# Antibody Fv design against Foxunavirus shikimate kinase 1

The target is shikimate kinase 1 from Foxunavirus, though the sequence used may be just one domain of it.

Target sequence: MSRVSLVVYGPQGCGKSINADKIRAAFGLDNIVDDWHGKTAIPFNGTLVLTCDRVAFNSVHGILRMEFNEAMRQADLA

The site is mostly loops, bordered by strand and helix residues, and the binder is an antibody Fv.

Starting design: VH: QVQLQESGPGLVKPSETLSLTCTVSGFSKYLDLWHWVRQAPGKGLEWLGVIHIDGDAFYNTPFTSRLTISVDTSKNQFSLKLSSVTAADTAVYYCARSEGTEIDHWGQGTLVTVSS VL: EIVLTQSPDFQSVTPKEKVTITCRASQSVSNYLHWYQQKPDQSPKLLIKHATTLESGIPSRFSGSGSGTDFTLTINSLEAEDAATYYCQQTDTLPLTFGQGTKLEIK

The predicted pose of the binder on its target:
């Protein structure tokens, strides 16, 4: 089970918040940060970060990042 | 079983670019991270950087200006390029995989010697 | 950057004795501290993950303890095949870092 933090991008209304616990559990993560805008540091481990801010999403490096549809696809495979 | 194999020239001239490729058995697990680590003769392990199959990479601080890590998922390969090499870059280079945060599979390593 | 300092740098050990190797982090790494074994002319191999969890296939004479800044790798009854260099690694904070290594020899 992965423990590297994950940032998920999706446009407002795509279902990120509703599916957050499913995604968190599938990726072996402990915490959820919703509505992230790039203003706070992301831990390397354990955190699912949800954002509708494409610029903030594109600034993430060194941890996992993916778009919402891919996150759901990976979660369904788990 | 994940398998990793380094390949590339064993001898590189100073000031040139060291180029290595790691061929892997597959990129089937989207969560995996792919690492380069090196070890100068008789010295310890030095972490160089990491890449994800989406192409995002992070480099250790001393290497940010000289190191490029890239991935080609269609060839099951990820690669290292280190520019402007000197004798200090002589090392065994390992490619490696982490499924979580810890490295759990290592290539056999390939020695690269930087010499005139 | 998080510096990991191992002790000792080198130890010559008699078979069947207990060996203790320590790793101290310059700041807390929680339990994101891992131990690797590297036998001469071989690649490193994961022994212990997350400070205390034995990797599959690793003999039970190996164990790990600690959290935060102070960690210990223990070899309960040393065997000749355990002659190797041992490294700790932290994965709490980028850049990822290794300790300087502890070389064990059999005497």
């Amino acid at each position: 089970m992965s423990r590297v933090s994950l940032v998920v991008y999706g446009p407002q209304g795509c279902g990120k918040s509703i599916n957050a616990d499913k995604i968190r559990a599938a990726f072996g993560l402990d915490n959820i940060v919703d509505d992230w805008h790039g203003k706070t540091a992301i831990p390397f481990n354990g955190t699912l970060v949800l954002t509708c801010d494409r610029v903030a999403f594109n600034s993430v490096h060194g941890i996992l990042r993916m778009e919402f549809n891919e996150a759901m696809r990976q979660a369904d495979l788990a | 079983q994940v398998q990793l194999q380094e390949s590339g020239p064993g001898l590189v001239k100073p000031s040139e670019t060291l180029s290595l490729t790691c061929t892997v058995s597959g990129f089937s697990k989207y969560l995996d991270l792919w690492h380069w680590v090196r070890q100068a003769p008789g010295k310890g392990l030095e972490w160089l950087g990491v890449i994800h199959i989406d192409g995002d990479a992070f480099y250790n601080t001393p290497f940010t200006s000289r190191l490029t890590i890239s991935v080609d998922t269609s060839k099951n390969q990820f690669s290292l390029k280190l520019s402007s090499v000197t004798a200090a870059d002589t090392a065994v280079y390992y490619c490696a995989r982490s499924e979580g945060t810890e490295i759990d599979h290592w290539g056999q390593g390939t020695l690269v010697t930087v010499s005139s | 950057e998080i510096v990991l300092t191992q002790s000792p740098d080198f130890q010559s050990v008699t078979p069947k004795e207990k060996v203790t190797i320590t790793c101290r982090a310059s700041q807390s790494v929680s339990n994101y501290l891992h131990w690797y074994q590297q036998k001469p002319d071989q690649s490193p191999k994961l022994l212990i993950k997350h400070a205390t969890t034995l990797e599959s296939g690793i003999p039970s004479r190996f164990s790990g303890s600690g959290s935060g800044t102070d960690f210990t790798l223990t070899i309960n009854s040393l065997e000749a095949e355990d002659a190797a260099t041992y490294y700790c690694q932290q994965t709490d904070t980028l850049p990822l870092t290794f300790g300087q290594g502890t070389k064990l020899e059999i005497k």

All structures and binding outcomes here are computed predictions, not laboratory measurements. Binder residues are marked VH or VL, and unmarked residues belong to the target. Numbering is sequential along each chain.

At the start, VH Y30, VH L31 and VH L33 cover a largely nonpolar surface of V4, F27, L64, M66 and Q74. CDR-H2 lies along the loop from H61 to L64, while CDR-H3 and VL gather around F44 and N45.

## The H61–L64 loop and the F27 surface

Trial 1 makes VH H52Q, and one would expect it to bind about as tightly as the starting design. Glutamine keeps the histidine's contact with L64 and adds a hydrogen bond to the I63 backbone. That bond may only repay the cost of desolvating a flexible amide. The change is not kept.

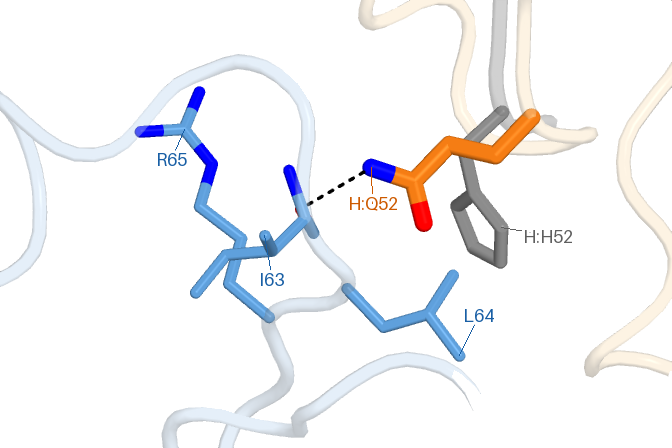
VH H52Q beside I63, L64 and R65, with the old side chain gray, the new one orange and target residues blue. Only one of the repeated predictions is pictured each time, with dashes for its possible hydrogen bonds; the text counts only contacts that most of the models share.

In trial 2, introducing VH H52Y is predicted to raise binding. Where histidine meets only L64, tyrosine lies along G62, I63 and L64 and hydrogen-bonds to the G62 backbone. Elsewhere, the VH A57 backbone bonds to H61 and VH E99 reaches R3, while VH D56 stops packing against H61. Since glutamine also finds a backbone bond, the broader ring surface is a plausible source of the gain. VH Y52 is carried forward.

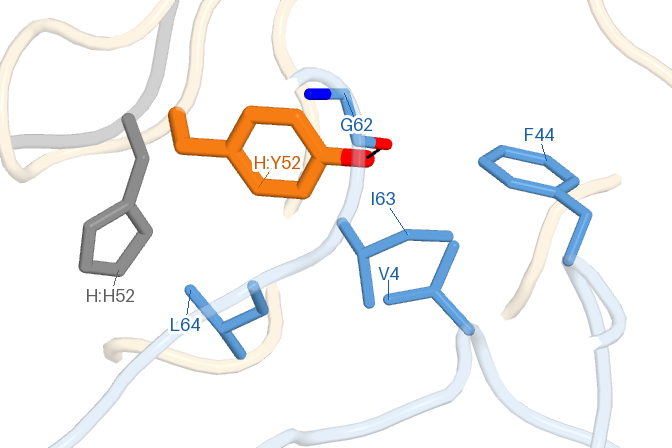
VH H52Y with V4, F44, G62, I63 and L64.

With VH L31V in trial 3, modelled binding comes out stronger than for the best design so far. Both side chains rest against F27, and peripheral contacts with S2, R3 and V4 disappear, so the contacts do not explain the gain. The valine is kept.

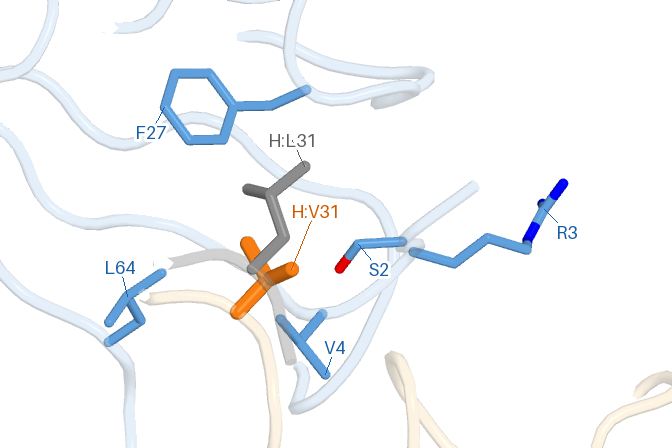
VH L31V with S2, R3, V4, F27 and L64.

Trial 4 makes VH Y30P, whose predicted binding parallels the best design so far. Proline retains the contacts with M66 and Q74 but gives up tyrosine's packing and hydrogen bond with E70, which suggests that E70 contributes little. VH Y30 stays.

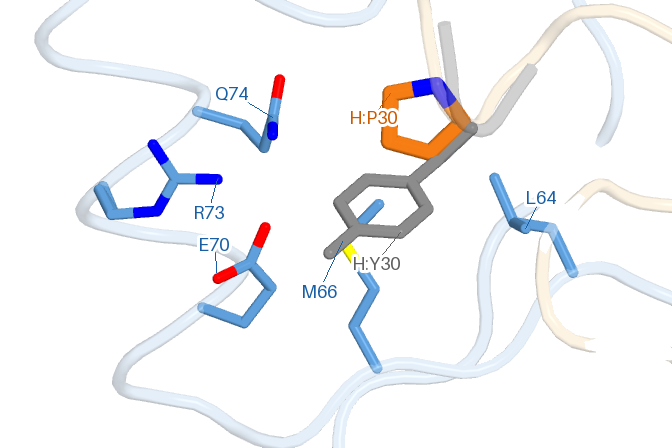
VH Y30P near M66, E70 and Q74.

## The N-terminus, N45 and surrounding loops

Trial 5 combines VH F58R, VH E99G and VL Y32N, which sharply decrease predicted affinity. Beforehand, VH F58 covers H61 and G62, VL Y32 lies against N45, and VH E99 has no stable partner. The variant cannot be placed reliably on the target, so its contacts are unknown. Losing two aromatic surfaces may be costly, but no single change can be blamed. None is kept.

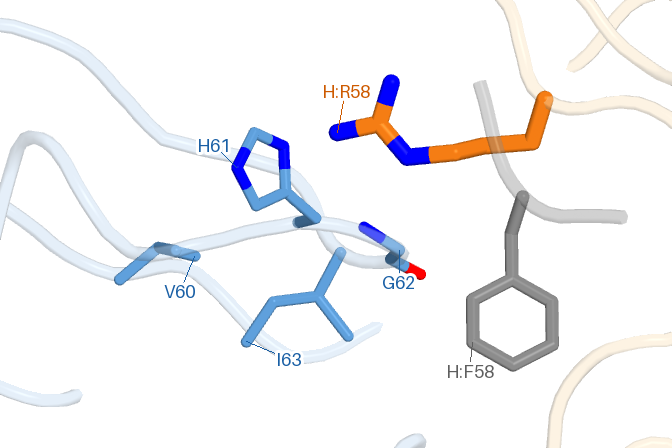
VH F58R with V60, H61, G62 and I63.

For trial 6, with VH Y30P, VH G100T and VH T101S, computed affinity is higher. VH T100 packs against R3, which glycine only grazes, and VH S101 turns threonine's faint contact with N45 into a hydrogen bond. VH P30 again keeps M66 and Q74 and loses E70. VL H50 now meets M1, although VH K29 comes close to the likewise positive R3. Proline alone is neutral, which points toward the CDR-H3 pair without isolating either member. All three changes are carried forward.

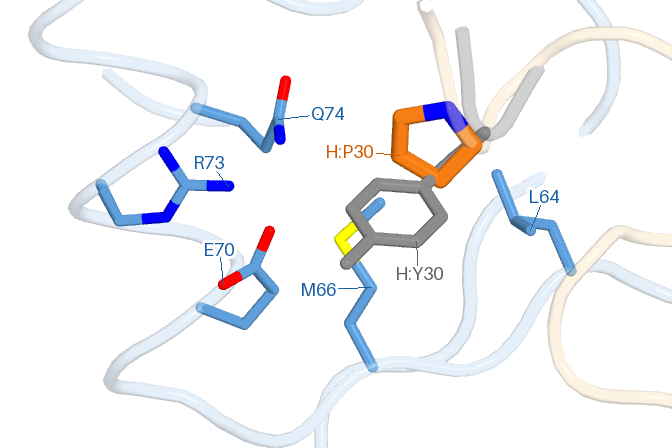
VH Y30P with L64, M66, E70, R73 and Q74.

Trial 7 makes VL H50V, and one would expect it to bind more weakly than the best design so far. The shorter valine loses the histidine's contact with M1. VL K49 picks up M1 instead, apparently without making up the loss, and the histidine stays.

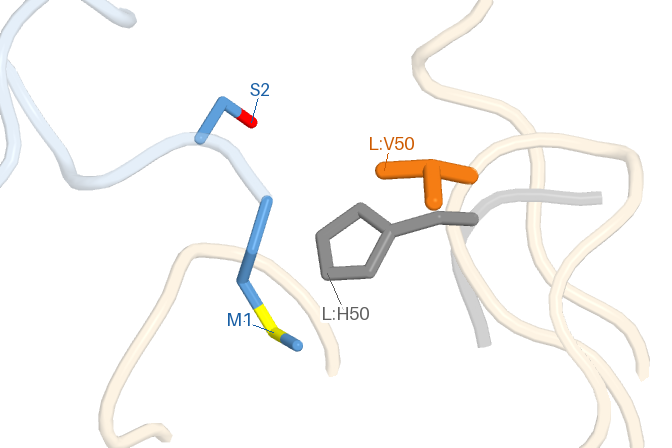
VL H50V beside M1 and S2.

## The H61 and G62 face

In trial 8, introducing VH F58L is predicted to lower binding greatly. Leucine still touches H61 and G62, but VH S101 loses its bond to N45 and VL L94 loses G62. Glycine leaves the backbone exposed, and a flat ring probably covers it better than a branched side chain does. The change is dropped.

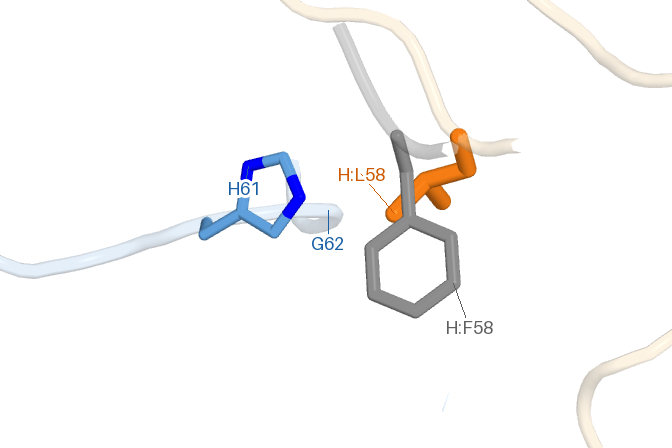
VH F58L against H61 and G62.

With VH F58M in trial 9, modelled binding comes out weaker. Methionine also keeps H61 and G62, and the same contacts vanish elsewhere. Its flexibility may explain why the penalty is smaller than leucine's, but hydrophobicity alone seems not to replace the ring. VH F58 stays.

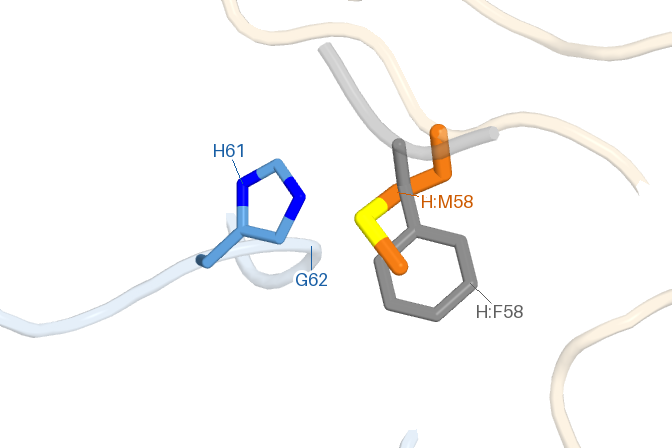
VH F58M against H61 and G62.

## The L64 flank and the F44 loop

Trial 10 combines VH P30Y, VH Y52H and VL D92N, and its predicted binding falls short of the best design so far. Either residue at VH 30 touches M66 and Q74, and either at VL 92 only brushes F44 and N45. VH H52 keeps L64 but gives up G62 and I63, including the backbone bond. Given trial 2, that reversal is the likeliest cause. The set is discarded.

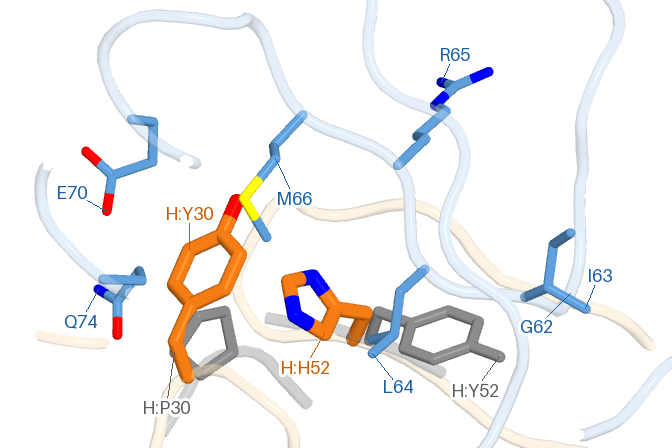
VH P30Y and VH Y52H with G62, I63, L64, M66 and Q74.

Trial 11 introduces VH V31L, VL T53I and VL T91W, which greatly decrease predicted affinity. VL I53 firms up a marginal contact with M1, and VL W91 adds packing against F44 while keeping the backbone bond to N45. However, VH V31 by now touches R3, F27 and L64, whereas leucine reaches only F27. VH P30 also loses M66, and VH S101 its bond to N45. The added bulk may shift the Fv, though the changes cannot be separated. None is kept.

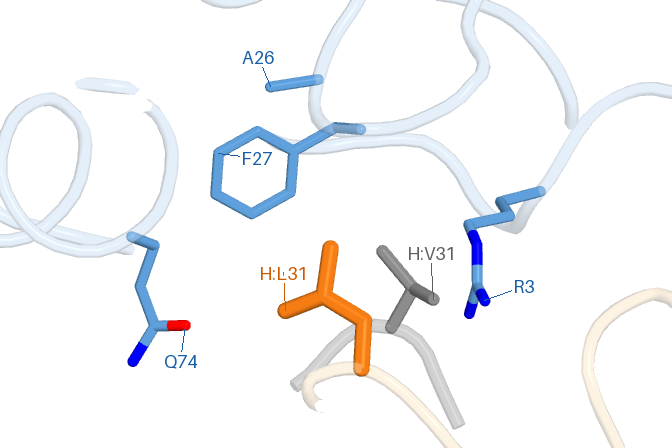
VH V31L with R3, A26, F27 and Q74, the old binder overlaid on the new pose.

For trial 12, with VH V31L, VH S101G and VL E55Q, computed affinity is lower. Leucine now touches only L64, glycine trades the serine's bond to N45 for a glancing contact with F44, and VL 55 has no lasting contact either way. New backbone bonds from VH T100 to N45 and from VL D92 to F44 appear not to compensate, and VH P30 leaves M66 and Q74. Either VH change could be responsible, and all three are dropped.

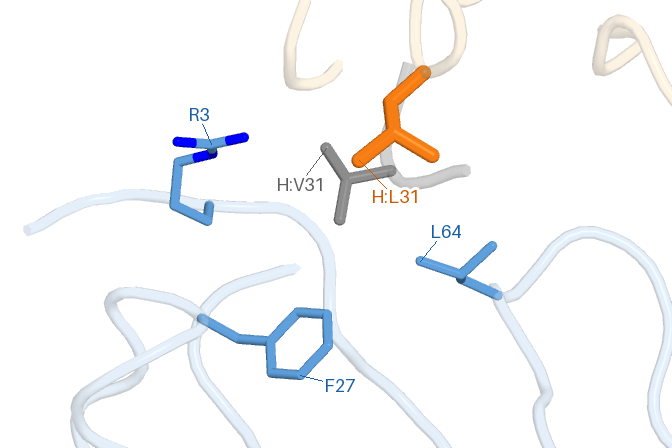
VH V31L with R3, F27 and L64.

Trial 13 makes VL L94F, and one would expect it to bind far more weakly. Both residues contact F44 and G62, so the contacts offer no explanation. The space between these two target loops may be too tight for a rigid ring. VL L94 stays.

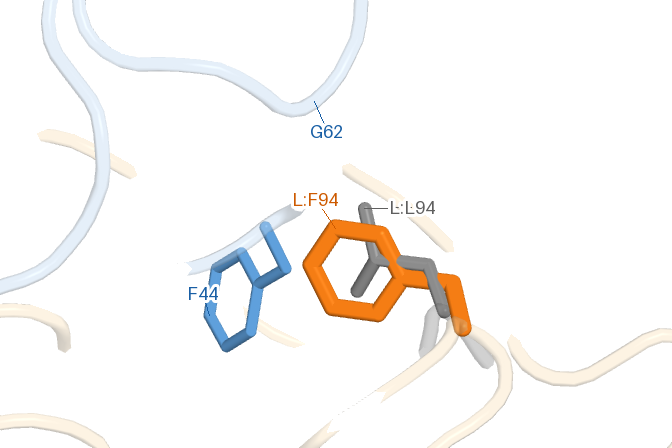
VL L94F with F44 and G62.

## The surface from R3 to M66

In trial 14, introducing VH V31Q is predicted to raise binding. Glutamine keeps valine's contacts with R3, F27 and L64, adds V4, and hydrogen-bonds to R3 and to the backbones of V4 and F27. VH Y52 loses its packing against G62 but keeps the bond. Glutamine probably suits this spot because its methylenes cover nonpolar surface while its amide satisfies polar groups that leucine and valine cannot. It is carried forward.

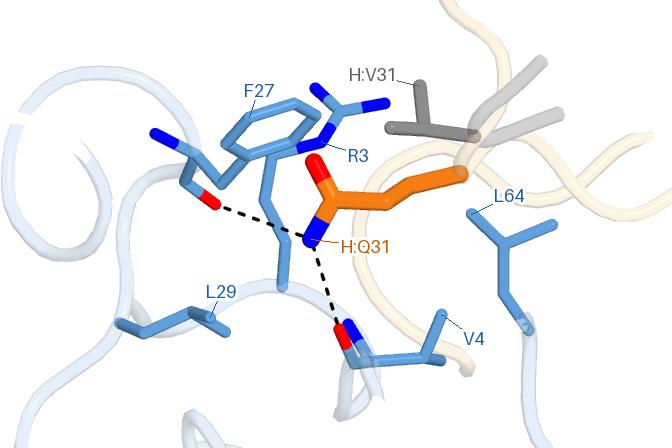
VH V31Q among R3, V4, F27, L29 and L64.

With VH D54M in trial 15, modelled binding comes out about equal to the best design so far. Aspartate only skims L64 and R65, whereas methionine rests on M66, and VH D56 gains a salt bridge with R65. These contacts may be too exposed to add much. The change is not kept.

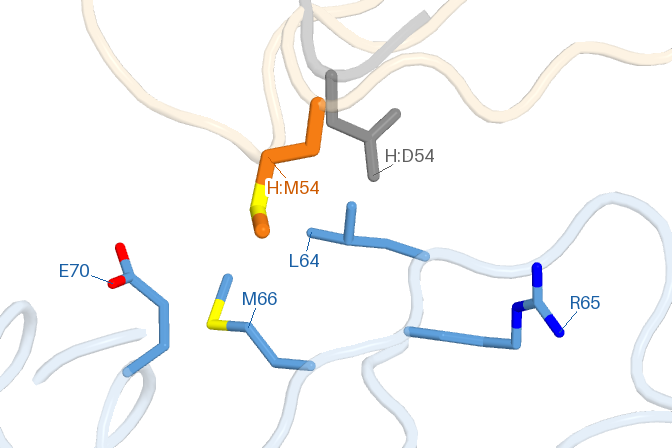
VH D54M near L64, R65, M66 and E70.

Trial 16 combines VH Y52H, VH T100Q and VL D92N, and its predicted binding falls far below the best design so far. The changes replace the tyrosine on the H61–L64 loop, the threonine against M1 and R3, and an aspartate at the fringe of F44 and N45. No dependable binding geometry emerges. Losing the tyrosine probably contributes, and the steeper fall than in trial 10 may involve VH Q100, although the backgrounds differ. None is kept.

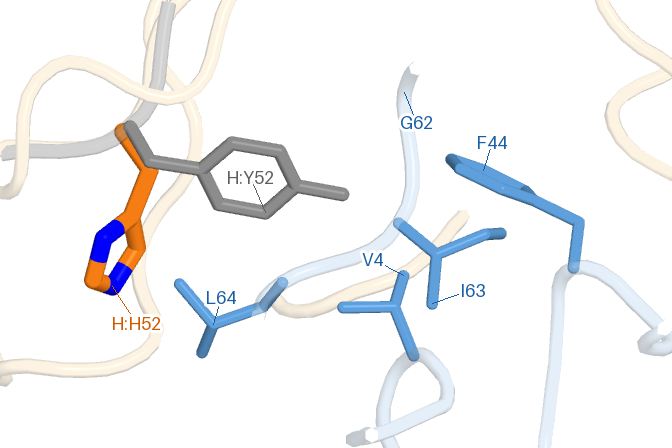
VH Y52H with V4, F44, G62, I63 and L64, the variant overlaid on the earlier design's pose.

## The whole interface

The best design overall comes from trial 14 and is predicted to bind far better than the start, with a confidently modelled interface. It carries VH Y30P, VH L31Q, VH H52Y, VH G100T and VH T101S, with VL unchanged.

Final design: VH: QVQLQESGPGLVKPSETLSLTCTVSGFSKPQDLWHWVRQAPGKGLEWLGVIYIDGDAFYNTPFTSRLTISVDTSKNQFSLKLSSVTAADTAVYYCARSETSEIDHWGQGTLVTVSS VL: EIVLTQSPDFQSVTPKEKVTITCRASQSVSNYLHWYQQKPDQSPKLLIKHATTLESGIPSRFSGSGSGTDFTLTINSLEAEDAATYYCQQTDTLPLTFGQGTKLEIK

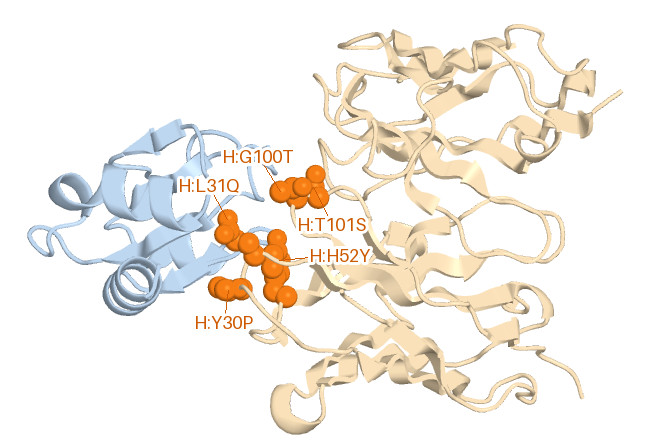
The final complex, with the target pale blue, the binder pale orange and side chains that differ from the start as orange spheres.

The predictions favor side chains that both pack and bond to the target's backbone: glutamine at VH 31 against R3, V4, F27 and L64, and tyrosine at VH 52 along G62 to L64. They also favor a flat phenylalanine at VH 58 over H61 and G62, leucine at VL 94 between F44 and G62, and histidine at VL 50 against M1. The small hydroxyl residues VH T100 and VH S101, facing R3 and N45, are supported only as a set with VH P30. VH D32 and VH E99 form salt bridges with R3 in the final model, though neither is tested alone.

VH 30 and VH 54 tolerate the changes tried, so an extra contact does not by itself mean tighter predicted binding. The predictions argue against aliphatic replacements at VH 58, phenylalanine at VL 94, valine at VL 50, and a return to leucine at VH 31 or histidine at VH 52.